# A 71-residue minibinder against a bacterial methylated-DNA--protein-cysteine methyltransferase

Target methyltransferase: MTETNGARMTEMTEVATTYRHDLDSPIGPLVLLADSDGALTGLLYPGHRTIALAEGAVADPAPFRDVQTQLEEYFAGVRTTFDVRLAPVGTSFQRAAWEQLLLIPFGETRTYGQIADALGQPGAARAVGLANNRNPISIIVPCHRVIGAGGNLTGYGGGIDAKKFLLDLESRGSTLF

Starting design: QKALRVLRRLRRLVRAGDFDAAFEVLERERRKEQEAAARGINVRRARVFIALYERFLDFVREQKEAYEARQ

The two are predicted to dock like this:
């Protein structure tokens, strides 16, 4: 009995990185990753835990021209929100946590506990911290806006200096000087 | 070249109350980027850094004013 092509349509279950583009930035070199449709799958710094996702990707700046412009405007201080299609790969919990991060406005912060509460899982702050650390799309999914209950900056995958820089940029320096 | 190193130095200077030195660091870094842009070298990048350093100058001015108001 021959299975139809439709029975093997599992190719729709995961998004794979196809393209990469390296971008210089005020916080150091960044790697942008996108799938074959141009949806962003990564925005990574050189030490990011998921930098291996960039392996095998084809270097092509074309899918990234719009997001690069938006990032340049953000770093220049004239953009506070992003209009970019995102396809981050992660567990259901990770994606739910990252969706909560997207709700944090520019210039605001939340604690890990506040994110856990928003997920309907009070007491899951540690798991939120792990998900925050594994965010594959830095800056645009604003993991830097999540801080510890005492105001500490742990849990950011881009390093403490980068997190301080981003928070300072968003607060015009008032929170970190 | 990285703005992170500039920001780290600025934090130390501002915390020490050495606002003149903080302004000098930022003005020097901004001038380097202005010169690169004038030569046509990485103009898009240079304009981002120039805008960033101008905002940092504003931040340092605000910190200086706040410090002086407390004295």
């Amino acid at each position: 009995m021959t299975e139809t092509n439709g029975a093997r349509m599992t190719e729709m279950t995961e998004v794979a990185t196809t393209y990469r583009h390296d971008l210089d930035s005020p916080i150091g070199p960044l790697v942008l990753l996108a799938d074959s449709d141009g949806a962003l799958t990564g925005l990574l710094y050189p030490g990011h835990r998921t930098i291996a996702l960039a392996e095998g990707a084809v270097a092509d700046p074309a899918p990234f021209r719009d997001v690069q412009t938006q990032l340049e405007e953000y770093f220049a201080g004239v953009r506070t929100t992003f209009d970019v299609r995102l396809a981050p790969v992660g567990t259901s919990f990770q994606r739910a946590a990252w969706e909560q991060l997207l709700l944090i406005p520019f210039g605001e912060t939340r604690t890990y506990g506040q994110i856990a509460d928003a997920l309907g899982q009070p007491g899951a702050a540690r798991a939120v911290g792990l998900a925050n650390n594994r965010n594959p799309i830095s800056i645009i999914v604003p993991c830097h806006r999540v801080i510890g209950a005492g105001g500490n900056l742990t849990g950011y995958g881009g390093g403490i200096d980068a997190k301080k820089f981003l928070l300072d940029l968003e607060s015009r320096g008032s929170t970190l000087f | 070249q990285k703005a992170l190193r500039v920001l780290r130095r600025l934090r130390r200077l501002v915390r020490a109350g050495d606002f003149d030195a903080a302004f000098e660091v930022l003005e020097r870094e901004r001038r380097k980027e202005q010169e690169a842009a004038a030569r046509g070298i990485n103009v898009r990048r240079a304009r981002v850094f120039i805008a960033l350093y101008e905002r940092f100058l504003d931040f340092v001015r605000e910190q200086k004013e706040a410090y002086e108001a407390r004295q």

The design sits on the target through helices 1 and 3. Binder L4, L7, L52 and F56 gather around target F165, while binder R8, R44 and R45 form salt bridges with target D161, E72 and D24, respectively. All structures and binding outcomes here are computed, and none has been measured.

Mutations are always in the binder. Each variant is built on and compared with the incumbent, the best design so far, which stays unless a replacement is noted.

## Around target F165

L52W enlarges a helix 3 leucine that rests against target P26 and F165. Under L52W, predicted affinity goes down sharply. No reliable pose emerges, perhaps because the indole is too bulky for this space.

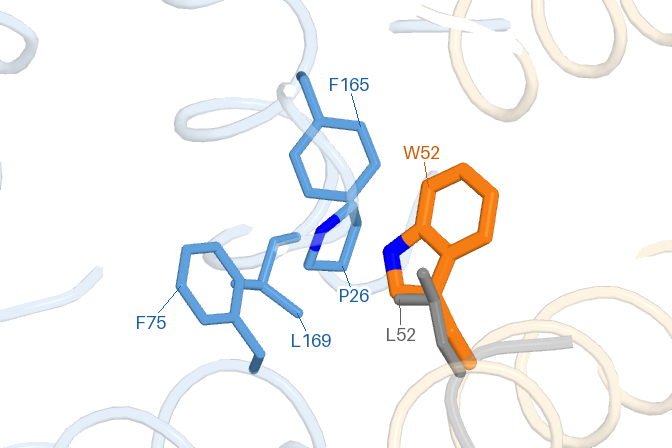
L52W near target P26, F75, F165 and L169, with the old side chain gray, the new one orange and target residues blue. The close-ups each come from a single predicted structure, whose polar contacts are dashed; a bond that most other predictions lack is treated as absent in the text.

E62D shortens a helix 3 glutamate with no consistent target contact. Its effect on modelled engagement is negligible. The aspartate also finds no partner, and although binder R45 stops packing against target D24, little seems to be at stake.

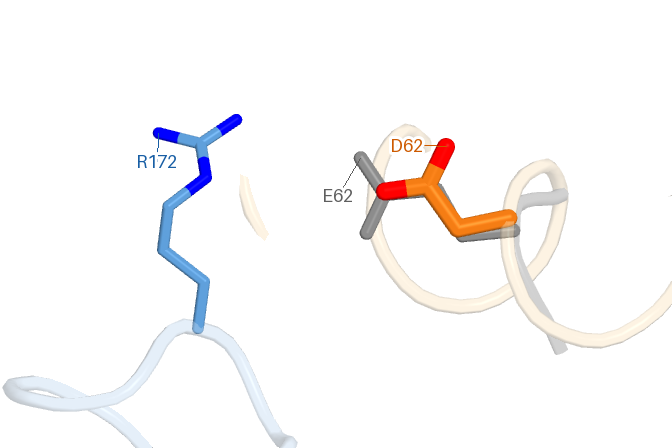
E62D beside target R172.

L7E/F56L/E62Q alters binder L7, which touches target F165 and F177, binder F56, also on F165, and the unengaged E62. The variant is predicted to be much less sticky. It has no dependable pose. Adding a charge and removing a ring beside F165 could both hurt, but their effects cannot be separated.

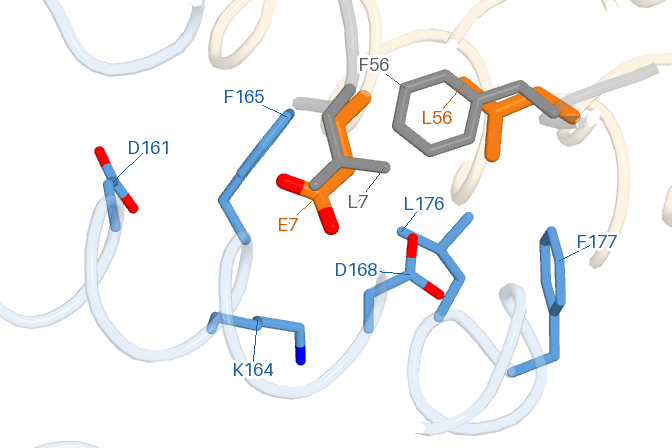
L7E and F56L with target K164, F165, D168 and F177.

## Along helix 3 and the target P26 loop

R8H/V48Y/F59Q changes the salt-bridge partner of target D161, a valine against target E72 and F75, and a phenylalanine on target R172 and G173. Under these mutations, computed affinity falls steeply. The placement becomes uncertain. Lost charge, crowding and lost hydrophobic surface are all possible causes.

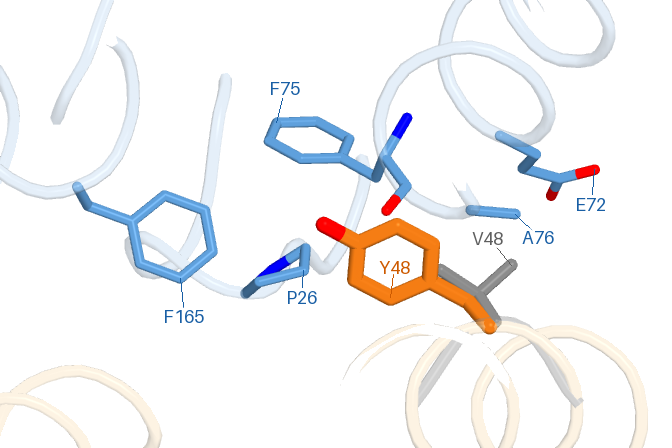
V48Y laid onto the incumbent's pose, near target P26, E72, F75 and A76.

R45A removes an arginine that lies against target D24 and pairs with its charge. Predicted engagement is reduced relative to the incumbent. No pose is well supported, suggesting that the salt bridge helps locate helix 3.

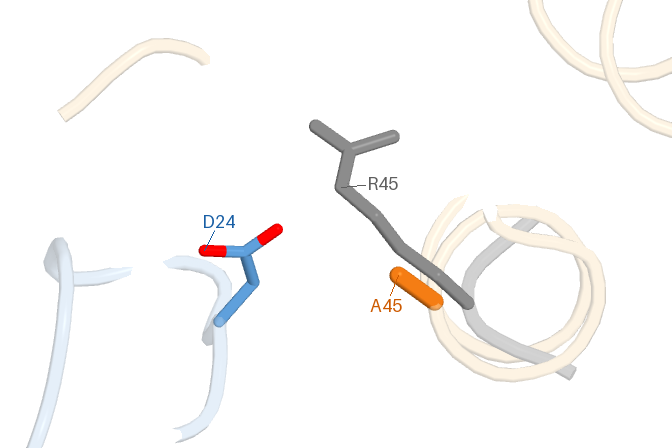
R45A opposite target D24.

F49I replaces the ring covering target S25 and P26. In the model, this renders the binder far less sticky. The complex does not settle, possibly because a β-branched side chain cannot lie against proline as a flat ring does.

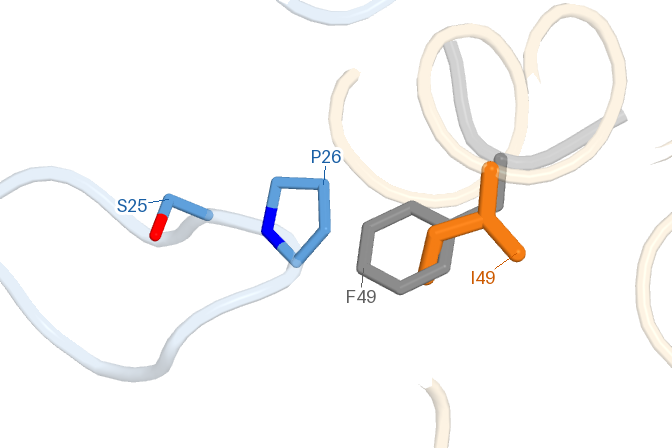
F49I at target S25 and P26.

A51Q lengthens an alanine that meets target A76. Under A51Q, expected affinity goes down. No convincing pose is found; the helices may approach too closely here for glutamine.

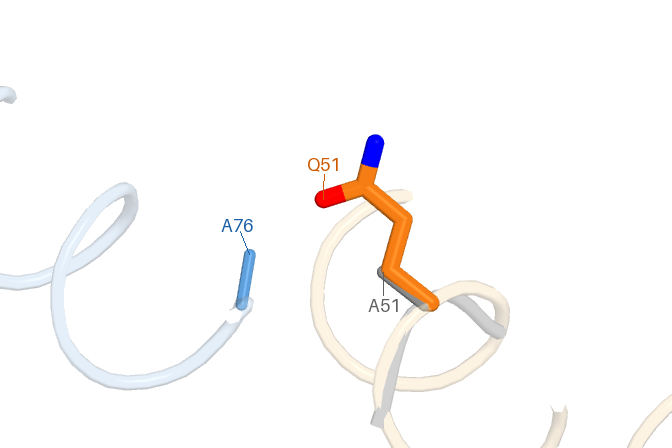
A51Q facing target A76.

F49H puts a smaller, more polar ring in place of the phenylalanine on target S25 and P26. Modelled engagement is comparable to the incumbent's. Histidine keeps the P26 contact, and binder F59 picks up target S174. Given the isoleucine result, ring shape appears to matter more than hydrophobicity.

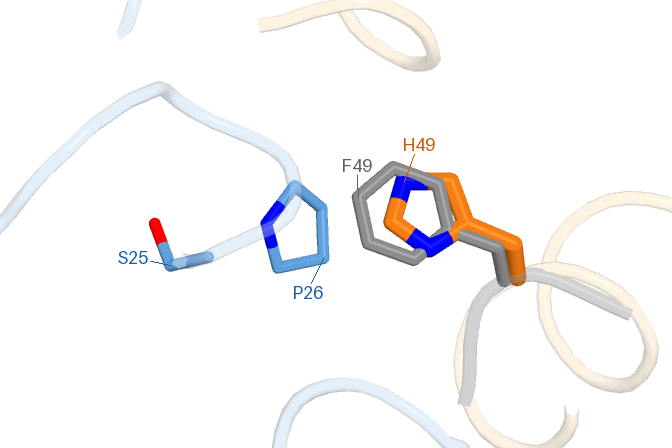
F49H at target S25 and P26.

## Target K164 to F177 and the flanking contacts

L7Y exchanges the helix 1 leucine on target F165 and F177 for tyrosine. The binder is predicted to become much stickier, and this variant is the new incumbent. Y7 retains both contacts, packs against target K164 and D168, and hydrogen-bonds to D168 and the K164 backbone. Tyrosine probably suits a site where hydrophobic surface borders polar groups.

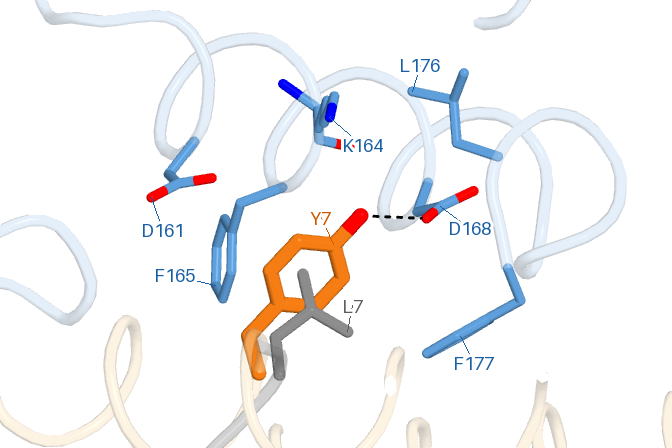
L7Y among target K164, F165, D168 and F177.

Q1N/A51H/F59N alters a terminus grazing target S25 to G28, the alanine on target A76, and a ring now contacting target L169, R172, G173 and F177. Under this combination, predicted affinity drops heavily. N1 and N59 hydrogen-bond to the backbone of target I27 and G173, respectively, and H51 still meets A76. However, F59's packing is traded for a contact with target L176, binder Y7 loses its backbone hydrogen bond, and binder E62 loses a salt bridge that the incumbent makes with target R172. The new bonds apparently do not compensate.

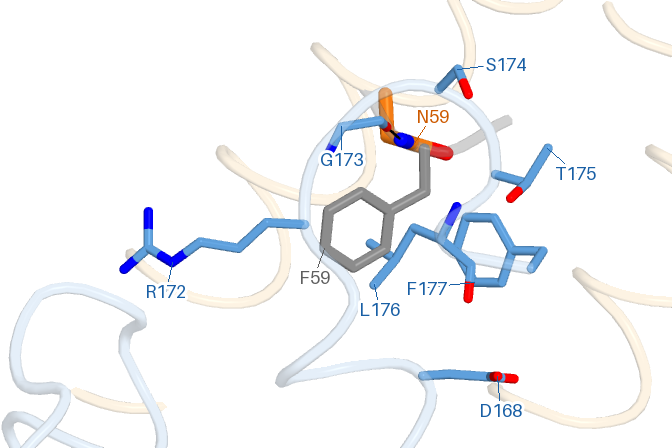
F59N near target R172, G173, L176 and F177.

L10Y/R44Y/F59N changes a leucine brushing target F177, an arginine bonded to target T69 and E72, and the same F59 ring. Computed engagement is greatly reduced. There is no trustworthy pose. Polar replacements at 59 recur in poor variants, though never in isolation.

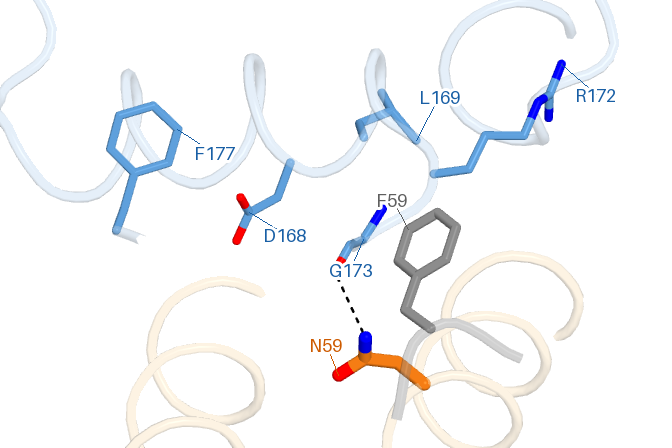
F59N near target L169, R172, G173 and F177.

F49A strips away the ring over target S25 and P26. This renders the binder less sticky in the prediction. Alanine makes no lasting contact, and although binder Q1 gains a backbone hydrogen bond with target S25, the binder's E62 salt bridge and R44 packing on target E72 disappear. Leaving P26 less covered is a likely cost.

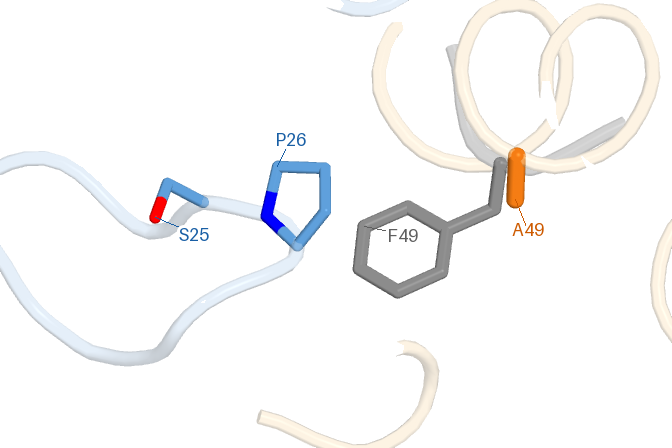
F49A at target S25 and P26.

L52E puts a carboxylate where leucine meets target P26 and F165. Under L52E, modelled affinity goes down sharply. No credible pose remains, plausibly because burying a charge here is expensive. Together with L52W, this points to a need for a medium-sized nonpolar residue.

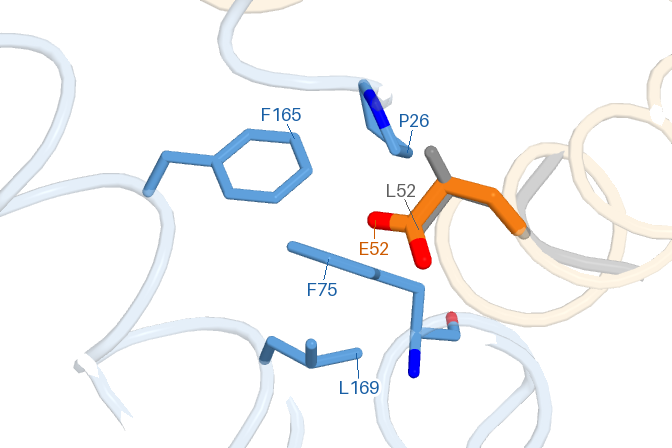
L52E laid onto the incumbent's pose, near target P26, F75, F165 and L169.

Q1S/R8K/Q63K changes the terminus grazing the target P26 loop, the arginine paired with target D161, and a glutamine contacting target F177 and the G173 backbone. Predicted engagement improves, and all three mutations enter the incumbent. K8 and K63 preserve their predecessors' contacts. S1 hydrogen-bonds to the backbone of target P26 and G28 and packs against target I27, which binder L4 releases. A better-anchored terminus is a possible explanation, but no variant isolates it.

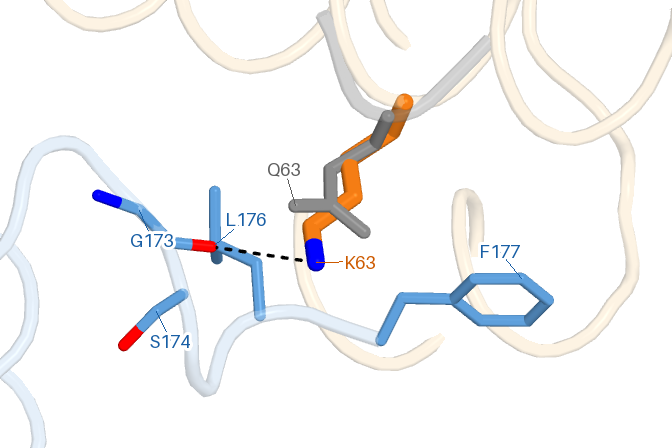
Q63K beside target G173, S174, L176 and F177.

Y7M/K8M/V14F replaces the tyrosine bonded to target K164 and D168, the lysine paired with target D161, and a valine on target F177. The binder is expected to be far less sticky. M7 touches target F165 and D168 without hydrogen bonding, M8 only skims D161, and F14 reaches target L176 as well as F177. The added nonpolar contact seemingly cannot replace the lost polar interactions.

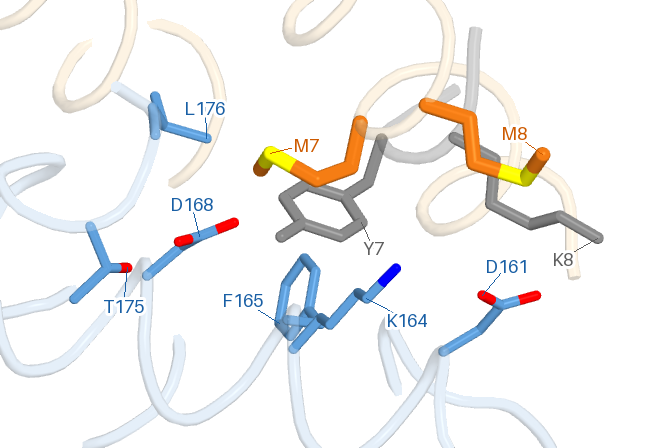
Y7M and K8M with target D161, K164, F165 and D168.

## The rim of the helix 3 interface

R55Q neutralizes an arginine that lies on target G77, close to the positive target R172. Under R55Q, predicted affinity goes up, and the mutation joins the incumbent. Q55 hydrogen-bonds to the backbone of target F75 and A76. It likely relieves repulsion while satisfying exposed carbonyls at the end of a target helix.

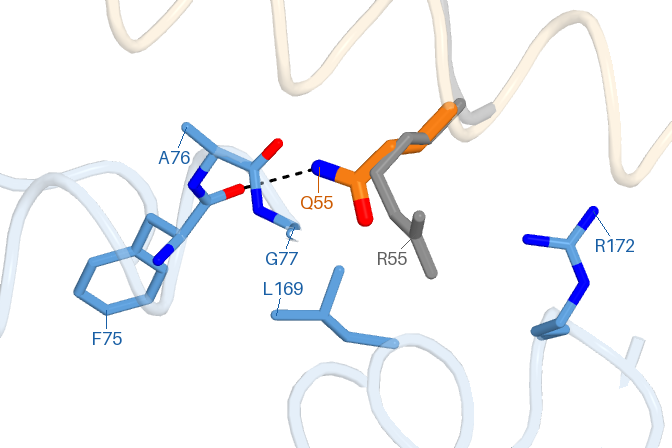
R55Q near target F75, A76, G77 and R172.

R44A/F49M/E62D alters the arginine on target Q68, T69 and E72, the ring on target S25 and P26, and the glutamate now paired with target R172. Modelled engagement is reduced. A44 and D62 have no stable contacts, and M49 keeps only P26. Lost salt bridges and the missing ring may each contribute. E62D was neutral earlier, but E62 then had no partner.

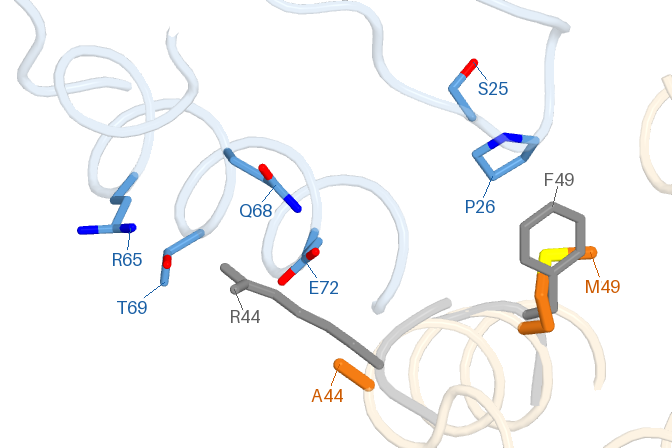
R44A and F49M with target S25, P26, Q68, T69 and E72.

R12E/R15K/F59M changes an unengaged arginine, another that hydrogen-bonds to the target L176 backbone, and the ring on target R172, G173 and F177. The variant is predicted to be no more or less sticky, so the incumbent stays. E12 and K15 make no persistent contact, while M59 keeps the ring's partners. Position 59 may need nonpolar bulk more than aromaticity.

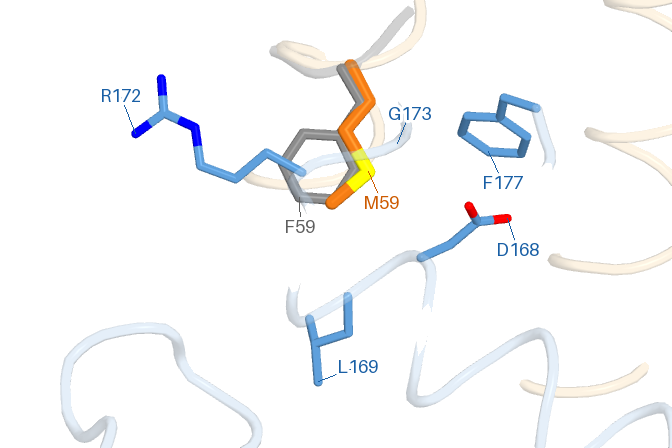
F59M near target R172, G173 and F177.

## What the target asks of a binder

The best design carries Q1S/L7Y/R8K/R55Q/Q63K. Its modelled interface is confident, and it is predicted to bind far better than the start.

Final design: SKALRVYKRLRRLVRAGDFDAAFEVLERERRKEQEAAARGINVRRARVFIALYEQFLDFVREKKEAYEARQ

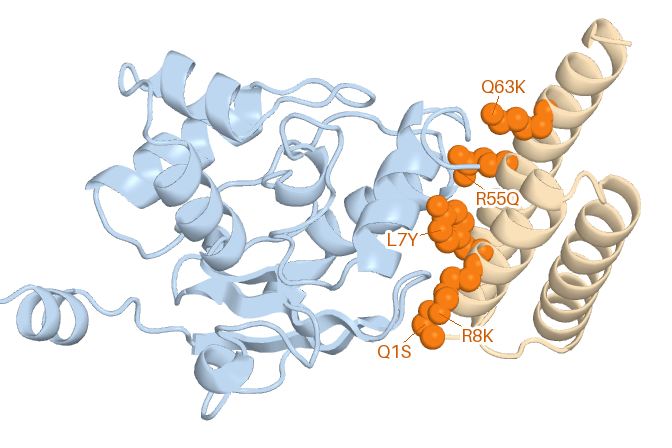
The final complex, with the target pale blue, the binder pale orange and side chains that differ from the start as orange spheres.

The predictions favor a hydrophobic center on target P26 and F165, supplied by binder A3, L4, L52 and F56. At its edge, they favor tyrosine at binder position 7 for both packing and hydrogen bonding. Position 49 prefers a flat ring over target P26, position 51 a small side chain, and position 55 a neutral hydrogen-bond donor.

Around the rim, they favor complementary charge, with binder R45 against target D24. Evidence from combined mutations also supports positive residues at binder positions 8 and 44, facing target D161 and E72, and phenylalanine or methionine at 59.

The predictions disfavor tryptophan or glutamate at binder position 52, isoleucine or alanine at 49, glutamine at 51, and a positive charge at 55 beside target R172.